The target is a DUF2188 domain-containing protein from Variovorax, or possibly one domain of it. Its binding site spans β-strands, adjoining loops and an arginine-rich helical face. All structures and binding effects described here are model predictions, not experimental findings.

Target sequence: MTATVVQLDLPPDWSCWLELQQTADGAYAGKAELREGAAQRCVLVIAQQPSREAALERLKFRAEYFIQEWAMRQRRGAVPPR

Starting antibody Fv: VH: QVQLQESGPGLVKPSETLSLTCTVSGGSVIRIPDWWGWIRQPPGKGLEWIGSIFLDGETIYNPSLKSRVTISVDTSKNQFSLKMNSMTAADTAVYYCARLGFYEDSTGSYYVGGVIDYWGQGTLVTVSS VL: QSALTQPPSVSGAPGQRVAISCTGSSANNIEDNYVHWYQQLPRTAPKLLIYGSSNRPSGVPDRFSGSQSGTSASLVITGLQPEDEADYFCQSFDWLKSIVVFGTGTKVTVL

Here is the predicted structure of the unmutated complex.
Amino acid sequence: MTATVVQLDLPPDWSCWLELQQTADGAYAGKAELREGAAQRCVLVIAQQPSREAALERLKFRAEYFIQEWAMRQRRGAVPPR
Amino acid sequence: QVQLQESGPGLVKPSETLSLTCTVSGGSVIRIPDWWGWIRQPPGKGLEWIGSIFLDGETIYNPSLKSRVTISVDTSKNQFSLKMNSMTAADTAVYYCARLGFYEDSTGSYYVGGVIDYWGQGTLVTVSS
Amino acid sequence: QSALTQPPSVSGAPGQRVAISCTGSSANNIEDNYVHWYQQLPRTAPKLLIYGSSNRPSGVPDRFSGSQSGTSASLVITGLQPEDEADYFCQSFDWLKSIVVFGTGTKVTVL
Repeated sequence: MTATVVQLDLPPDWSCWLELQQTADGAYAGKAELREGAAQRCVLVIAQQPSREAALERLKFRAEYFIQEWAMRQRRGAVPPR
Repeated sequence: QVQLQESGPGLVKPSETLSLTCTVSGGSVIRIPDWWGWIRQPPGKGLEWIGSIFLDGETIYNPSLKSRVTISVDTSKNQFSLKMNSMTAADTAVYYCARLGFYEDSTGSYYVGGVIDYWGQGTLVTVSS
Repeated sequence: QSALTQPPSVSGAPGQRVAISCTGSSANNIEDNYVHWYQQLPRTAPKLLIYGSSNRPSGVPDRFSGSQSGTSASLVITGLQPEDEADYFCQSFDWLKSIVVFGTGTKVTVL
């Protein structure tokens, strides 16, 4: 499976690379990489979604949240896992 | 520290519905990207994941249990809940609520979901006449 | 739903090394997914012991270590102590099926 860039209207320098599959029961599941420039910052797992459109909607919401949290961590320095 | 506490009845009659609630303290159920889950363990046996919920209401369930399980979240009470219909003696187990958080790997990449970083203390549910 | 395969039990004397395997199958392949480990002391809830296949949370002694290669992961306890007598479970998330998968569990006995 090859990840492809998806257009999620993210802040500058951020991209999302998605590997999405339709499972045997017709749902959509996938794995997404959020990159800042060339650097992988986060891997997101998309759970069982009823359509590709629903999967992308969920992904955008979660990607935006991560990017906000990342920006806050950079202002505070290194932030350990909670 | 995040703490999770199960509450609900310890005894359920056959064919009735189990209803459990997990109260979260020291943290929030609306914290993205956390998932919140239920896991059970029959006495002397292994762990079985029941299902998980994200704050927006999205659920994923163990396929073997999906037909009789509902998980819900109440953000105003900082709680999430389990309902399991048609209980039988085979459902007797300790039930745990849990947080499925995110983690950072050795390369500095973050991974969302899939690790259970906080467990409740567990509550025994016995299904008996 | 299939589980990850672990040996039912392992044992060792105090100070010895024990290893616990966690093996995926074609149905539950862990090759592309991290494995996490939990320790469950008698009559208590499990607690996170190793995450991301090899990372120790704060407070976990360095005699516990994890590794992963291909379809198999391993938890190693060196310098075995009486308090390490517990059940140990591996766990992964299967992103294709969107499910949490536990291992079958291993009882560690300290002789």

Binder residues are prefixed H: (heavy) or L: (light), target residues have no prefix, and numbering is sequential along each chain.

## Design 1: H:58 and H:111

This design changes H:Glu58 to Asp and H:Tyr111 to Leu. The CDR-H2 glutamate contacts Ala47, Gln49 and Arg62, and the CDR-H3 tyrosine rests on Val43. The model suggests that the pair raises affinity, and both changes are kept.

In a shifted pose, the aspartate retains the Gln49 hydrogen bond and Arg62 salt bridge while adding contact with Arg58. The leucine bonds backbone to backbone with Arg41 and meets Phe66, Trp70 and Arg73. Burial against these aromatic rings may help, though neither change is tested alone.

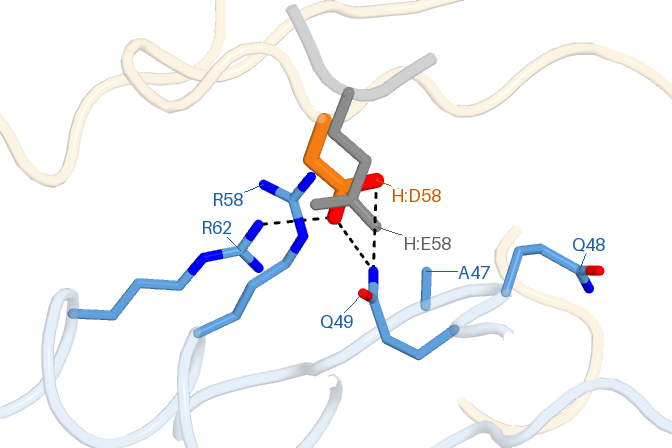
H:Glu58 to Asp near Gln49, Arg58 and Arg62, with the old side chain gray, the new orange and target residues blue. Here and below, any dashes link polar atoms that lie close in one sampled model; the text follows the consensus of the predictions, so the two can differ.

## Design 2: H:58 and H:111

H:Asp58, paired with Arg62, changes to Pro, and H:Leu111, against Phe66 and Trp70, to Val. With these changes, the binder is predicted to hold the target less firmly than the best design so far.

The pose shifts, leaving proline on Ala47 and Gln48 and valine on Val43. Losing both the salt bridge and the aromatic contacts probably costs binding.

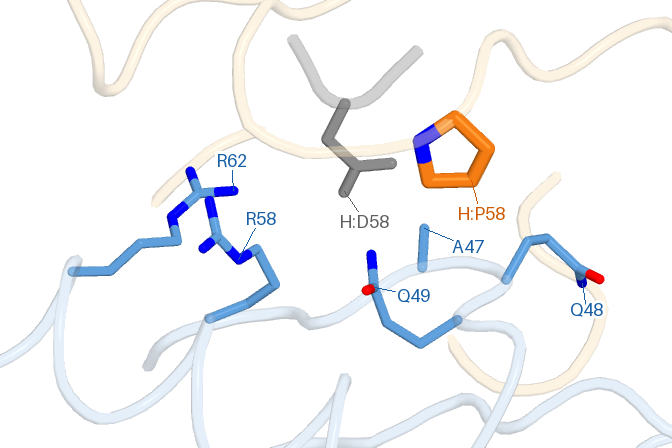
H:Asp58 to Pro near Ala47, Gln48 and Arg62.

## Design 3: H:108 and L:97

H:Gly108 to Met accompanies L:Lys97 to Thr. The glycine only grazes Trp70 and Gln74, and the CDR-L3 lysine grazes Gln48. Calculations indicate that the pair strongly disfavors complex formation.

No reliable pose emerges. Such faint contacts do not explain this, although the loop may need glycine's flexibility.

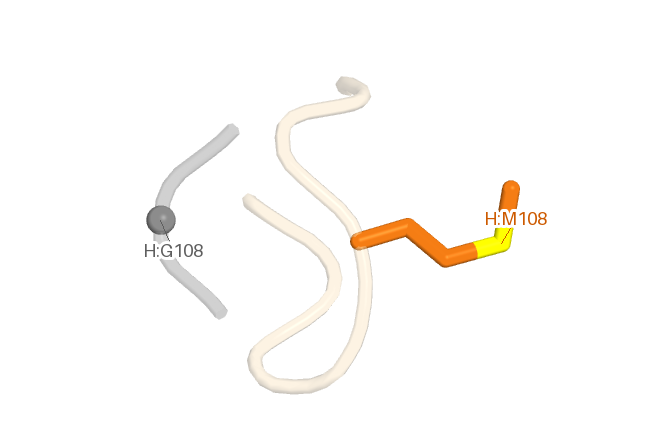
H:Gly108 to Met overlaid on the earlier pose, with no target residue near enough to draw.

## Design 4: H:58 and H:110

H:Asp58, bonded to Gln49 and Arg62, reverts to Glu, while H:Tyr110, lying along Gln40, Arg41 and Cys42, changes to Gln. The variant's predicted grip on the target loosens.

Glutamate preserves both bonds in a shifted pose, but glutamine merely brushes Gln40, and the backbone bond from H:Leu111 to Arg41 disappears. Removing the ring is the likelier cause.

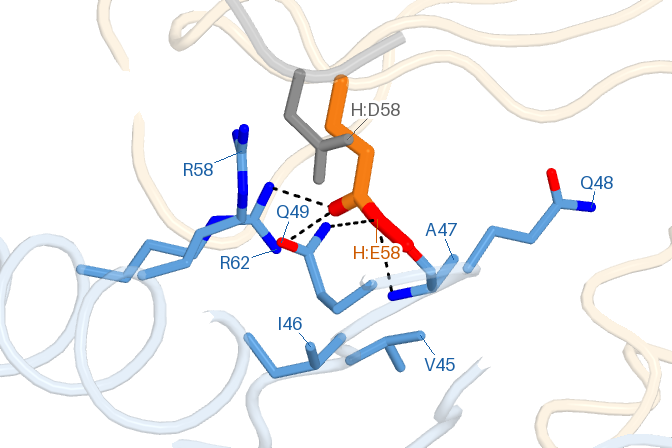
H:Asp58 to Glu near Ala47, Gln49, Arg58 and Arg62.

## Design 5: H:109 and H:110

H:Ser109, whose backbone bonds to Arg41, changes to Ile, and H:Tyr110, along Gln40 to Cys42, to Ser. Against the best design so far, this is predicted to be a much poorer binder.

Isoleucine contacts Gln40, serine scarcely reaches Val43, and the shifted pose loses the salt bridge between H:Arg31 and Glu69. Again, a polar side chain seems a poor fit at H:110.

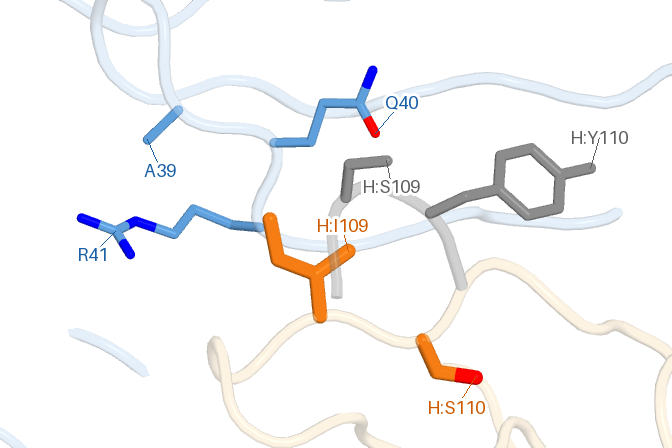
H:Tyr110 to Ser and H:Ser109 to Ile near Gln40 and Arg41, with the old binder overlaid on the new pose.

## Design 6: H:58 and L:98

H:Asp58, the partner of Gln49 and Arg62, changes to Glu, and L:Ser98, against Ala47, to Met. The model suggests far lower affinity.

The complex cannot be placed with confidence. Since other designs accommodate this glutamate, crowding by methionine near Ala47 is a plausible cause.

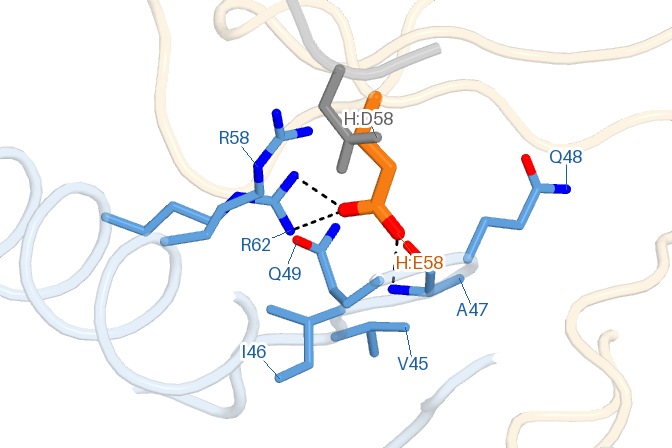
H:Asp58 to Glu near Gln49, Arg58 and Arg62.

## Design 7: H:57 and H:111

H:Gly57, in faint contact with Arg58, changes to Tyr, and H:Leu111, against Phe66, Trp70 and Arg73, to Met. With both, the binder is expected to hold the target much less firmly.

No dependable pose is found. Methionine resembles leucine, so the larger disturbance may be a bulky ring replacing glycine in CDR-H2.

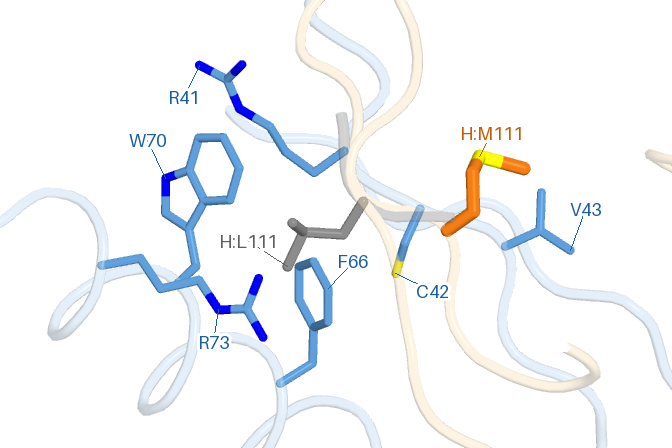
H:Leu111 to Met overlaid on the earlier pose, near Phe66, Trp70 and Arg73.

## Design 8: H:54 and H:111

H:Phe54, resting on Arg62, changes to Tyr, and H:Leu111, beside Phe66 and Trp70, to Glu. Calculations indicate that this combination disfavors complex formation.

The pose moves, with tyrosine still on Arg62 but glutamate only skimming Gln40 and Val43. A carboxylate probably suits the leucine's hydrophobic surroundings poorly.

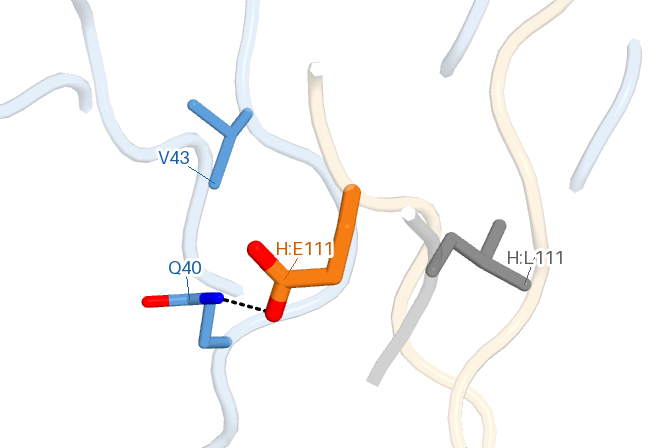
H:Leu111 to Glu near Gln40 and Val43, with the old binder overlaid on the new pose.

## Design 9: H:32 and H:111

H:Ile32 to Gln is paired with H:Leu111 to Ile. The CDR-H1 isoleucine lies against Phe61 and Tyr65, and the leucine against Phe66 and Trp70. The modelled grip weakens.

After a shift in pose, glutamine hardly touches Tyr65 and Arg73, and H:Ile111 sits on Val43. Reduced hydrophobic contact with the helical face could account for the decline.

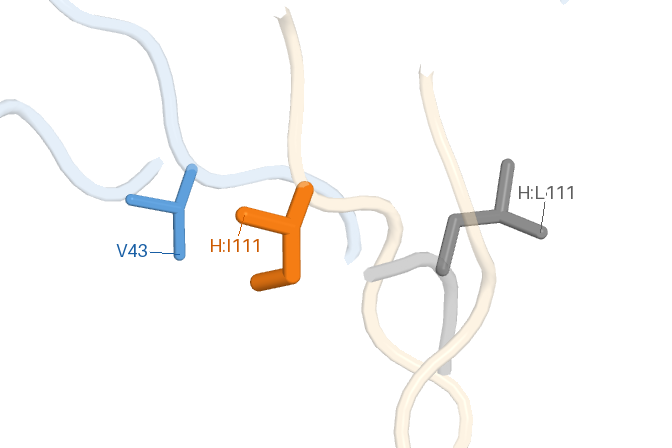
H:Leu111 to Ile near Val43, with the old binder overlaid on the new pose.

## Design 10: H:111 and L:95

H:Leu111, against Phe66 and Trp70, changes to Asn, and L:Trp95 to Met. This CDR-L3 tryptophan covers Glu19, Gln21, Ala29, Gly30, Lys31 and Val45. The result is predicted to bind far more poorly than the best design so far.

In the altered pose, asparagine just brushes Val43, and methionine reaches Lys31 and Val43. Giving up a hydrophobic contact and a broad ring together likely contributes.

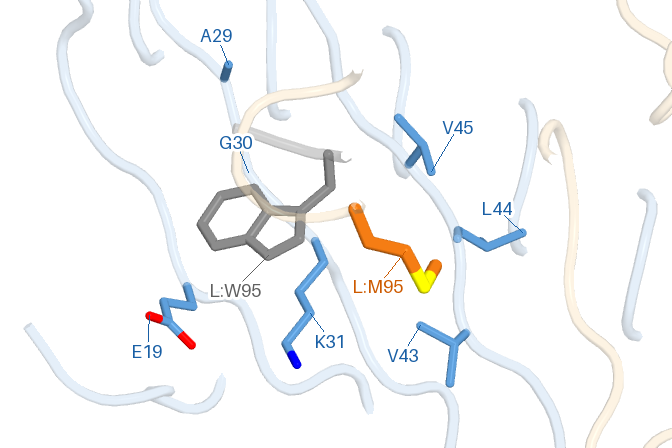
L:Trp95 to Met near Lys31, Val43 and Val45.

## Design 11: H:33 and H:111

H:Pro33, against Glu69, changes to Arg, and H:Leu111, against Phe66 and Trp70, to Ile. The model suggests lower affinity.

The pose shifts and isoleucine again settles on Val43. Arginine forms a salt bridge with Glu69, but H:Arg31 loses its own, and the new charge lies near Arg73. Repulsion may therefore offset any gain.

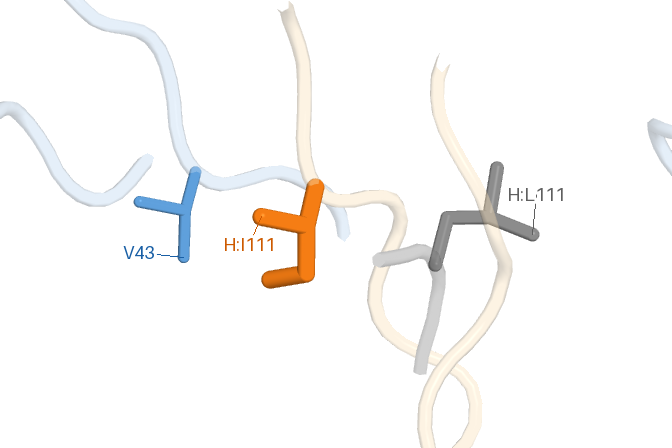
H:Leu111 to Ile beside Val43, with the old binder overlaid on the new pose.

## Design 12: H:58 and L:93

H:Asp58, bridged to Arg62, changes to Lys, and L:Phe93, resting on Val45, to Ala. With this pair, the computed hold on the target is far weaker.

The model finds no convincing pose. Lysine would face two arginines and alanine would uncover Val45, so either could be responsible.

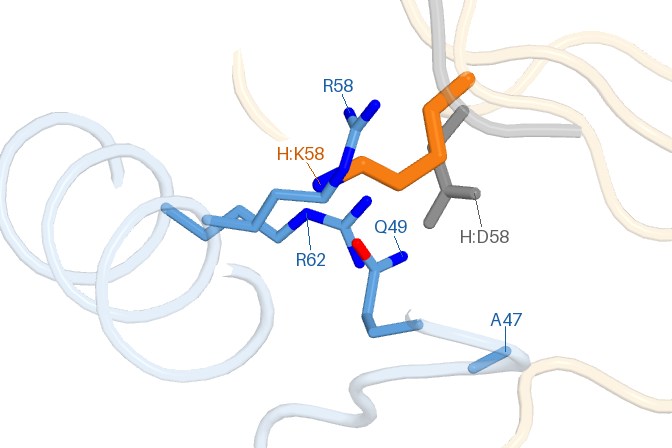
H:Asp58 to Lys overlaid on the earlier pose, near Arg58 and Arg62.

## Design 13: H:110 and L:95

H:Tyr110, along Gln40 to Cys42, changes to Phe, and L:Trp95, spread over the strands around Lys31, to Tyr. Calculations indicate that the pair favors complex formation, making this the best design so far.

In a new pose, phenylalanine contacts Cys42, Phe66, Trp70 and Arg73, while its backbone bonds to those of Arg41 and Val43. Tyrosine meets Lys31, Val43 and Leu44, and H:Trp35 gains Val45 and Ala47. Strand-like pairing and burial of the nonpolar ring may outweigh the lost salt bridge between H:Arg31 and Glu69.

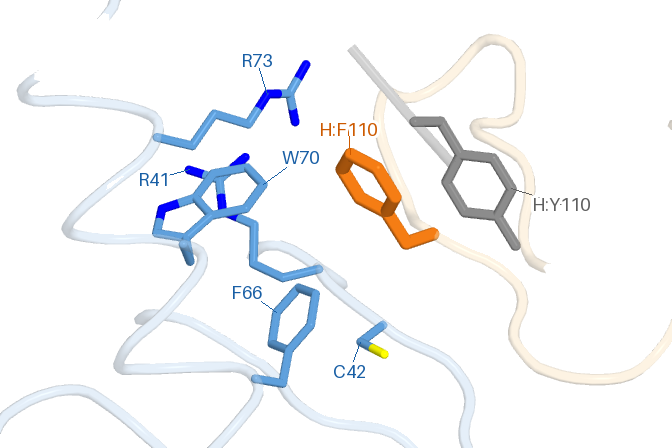
H:Tyr110 to Phe near Cys42, Phe66, Trp70 and Arg73, with the old binder overlaid on the new pose.

## Design 14: H:109 and H:110

H:Ser109, now hydrogen-bonded to Gln40, changes to Thr, and H:Phe110, against Cys42, Phe66, Trp70 and Arg73, to Ile. The predicted grip tightens, and both changes are carried forward.

Threonine keeps the Gln40 bond, adds another to that residue's backbone and contacts Cys42. Isoleucine touches fewer side chains but retains Phe66 and the backbone pairing. Both residues are β-branched, which may stabilize the extended shape this pairing requires.

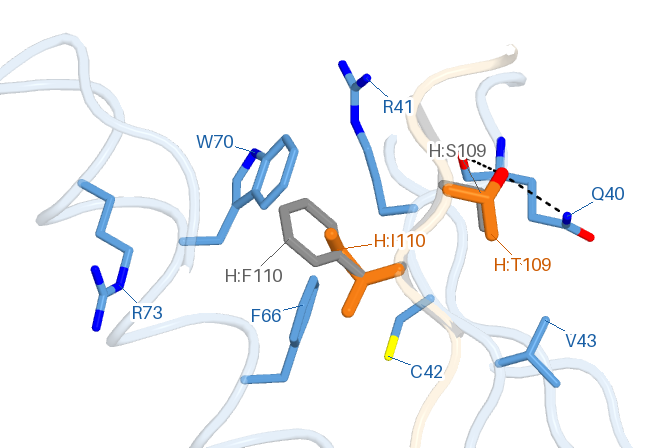
H:Phe110 to Ile and H:Ser109 to Thr near Gln40, Arg41, Cys42, Val43 and Phe66.

## Design 15: H:113 and L:96

H:Gly113, grazing Val45, changes to Ser, as does L:Leu96, which contacts Glu19 and bonds to Gln21 through its backbone. Against the best design so far, this is predicted to be a far poorer binder.

H:Ser113 makes no consistent contact, L:Ser96 only skims Gln21, and the shifted pose breaks the salt bridge between H:Asp58 and Arg58. Lost leucine packing or a disturbed CDR-H3 could underlie this.

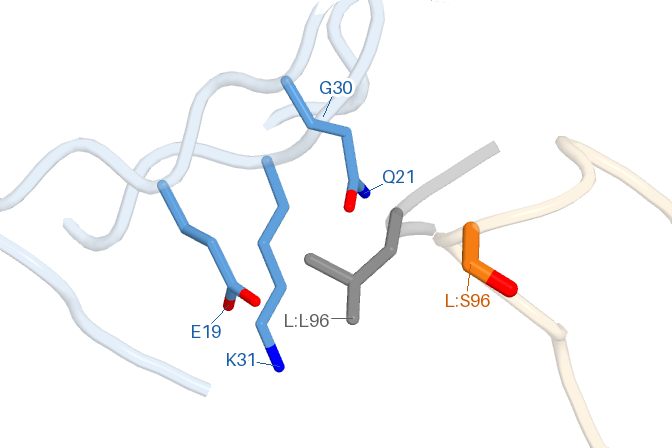
L:Leu96 to Ser near Glu19 and Gln21.

## What the target favors

Design 14 is the best overall, with a confidently modelled interface and far better predicted binding than the start. It carries H:Glu58 to Asp, H:Ser109 to Thr, H:Tyr110 to Ile, H:Tyr111 to Leu and L:Trp95 to Tyr.

Final sequence: VH: QVQLQESGPGLVKPSETLSLTCTVSGGSVIRIPDWWGWIRQPPGKGLEWIGSIFLDGDTIYNPSLKSRVTISVDTSKNQFSLKMNSMTAADTAVYYCARLGFYEDSTGTILVGGVIDYWGQGTLVTVSS VL: QSALTQPPSVSGAPGQRVAISCTGSSANNIEDNYVHWYQQLPRTAPKLLIYGSSNRPSGVPDRFSGSQSGTSASLVITGLQPEDEADYFCQSFDYLKSIVVFGTGTKVTVL

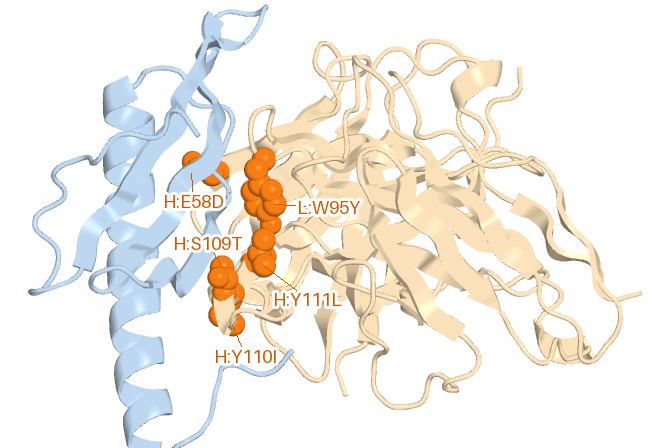
The final complex, with the target pale blue, the binder pale orange and side chains that differ from the start as orange spheres.

The predictions favor a CDR-H3 that pairs with the backbone of Arg41 and Val43 through H:Ile110 and H:Val112. They prefer a small hydroxyl-bearing residue at H:109 for Gln40, a hydrophobic one at H:110 for Phe66, and leucine at H:111, which ends up on Val43.

On the helical face, the favored arrangement sets acids at H:56 and H:58 against Arg58 and Arg62, with hydrophobic H:32 and H:54 on Phe61. Aromatic residues at H:35, L:93 and L:95 cover the strand from Val43 to Val45, and L:Leu96 meets Glu19.

Designs fare worse with polar residues at H:32, H:110 or H:111, proline or lysine at H:58, arginine at H:33, smaller residues at L:93 or L:96, methionine at L:98, or replacements for the glycines at H:57, H:108 and H:113. Because every change comes in a pair, these individual preferences remain inferences.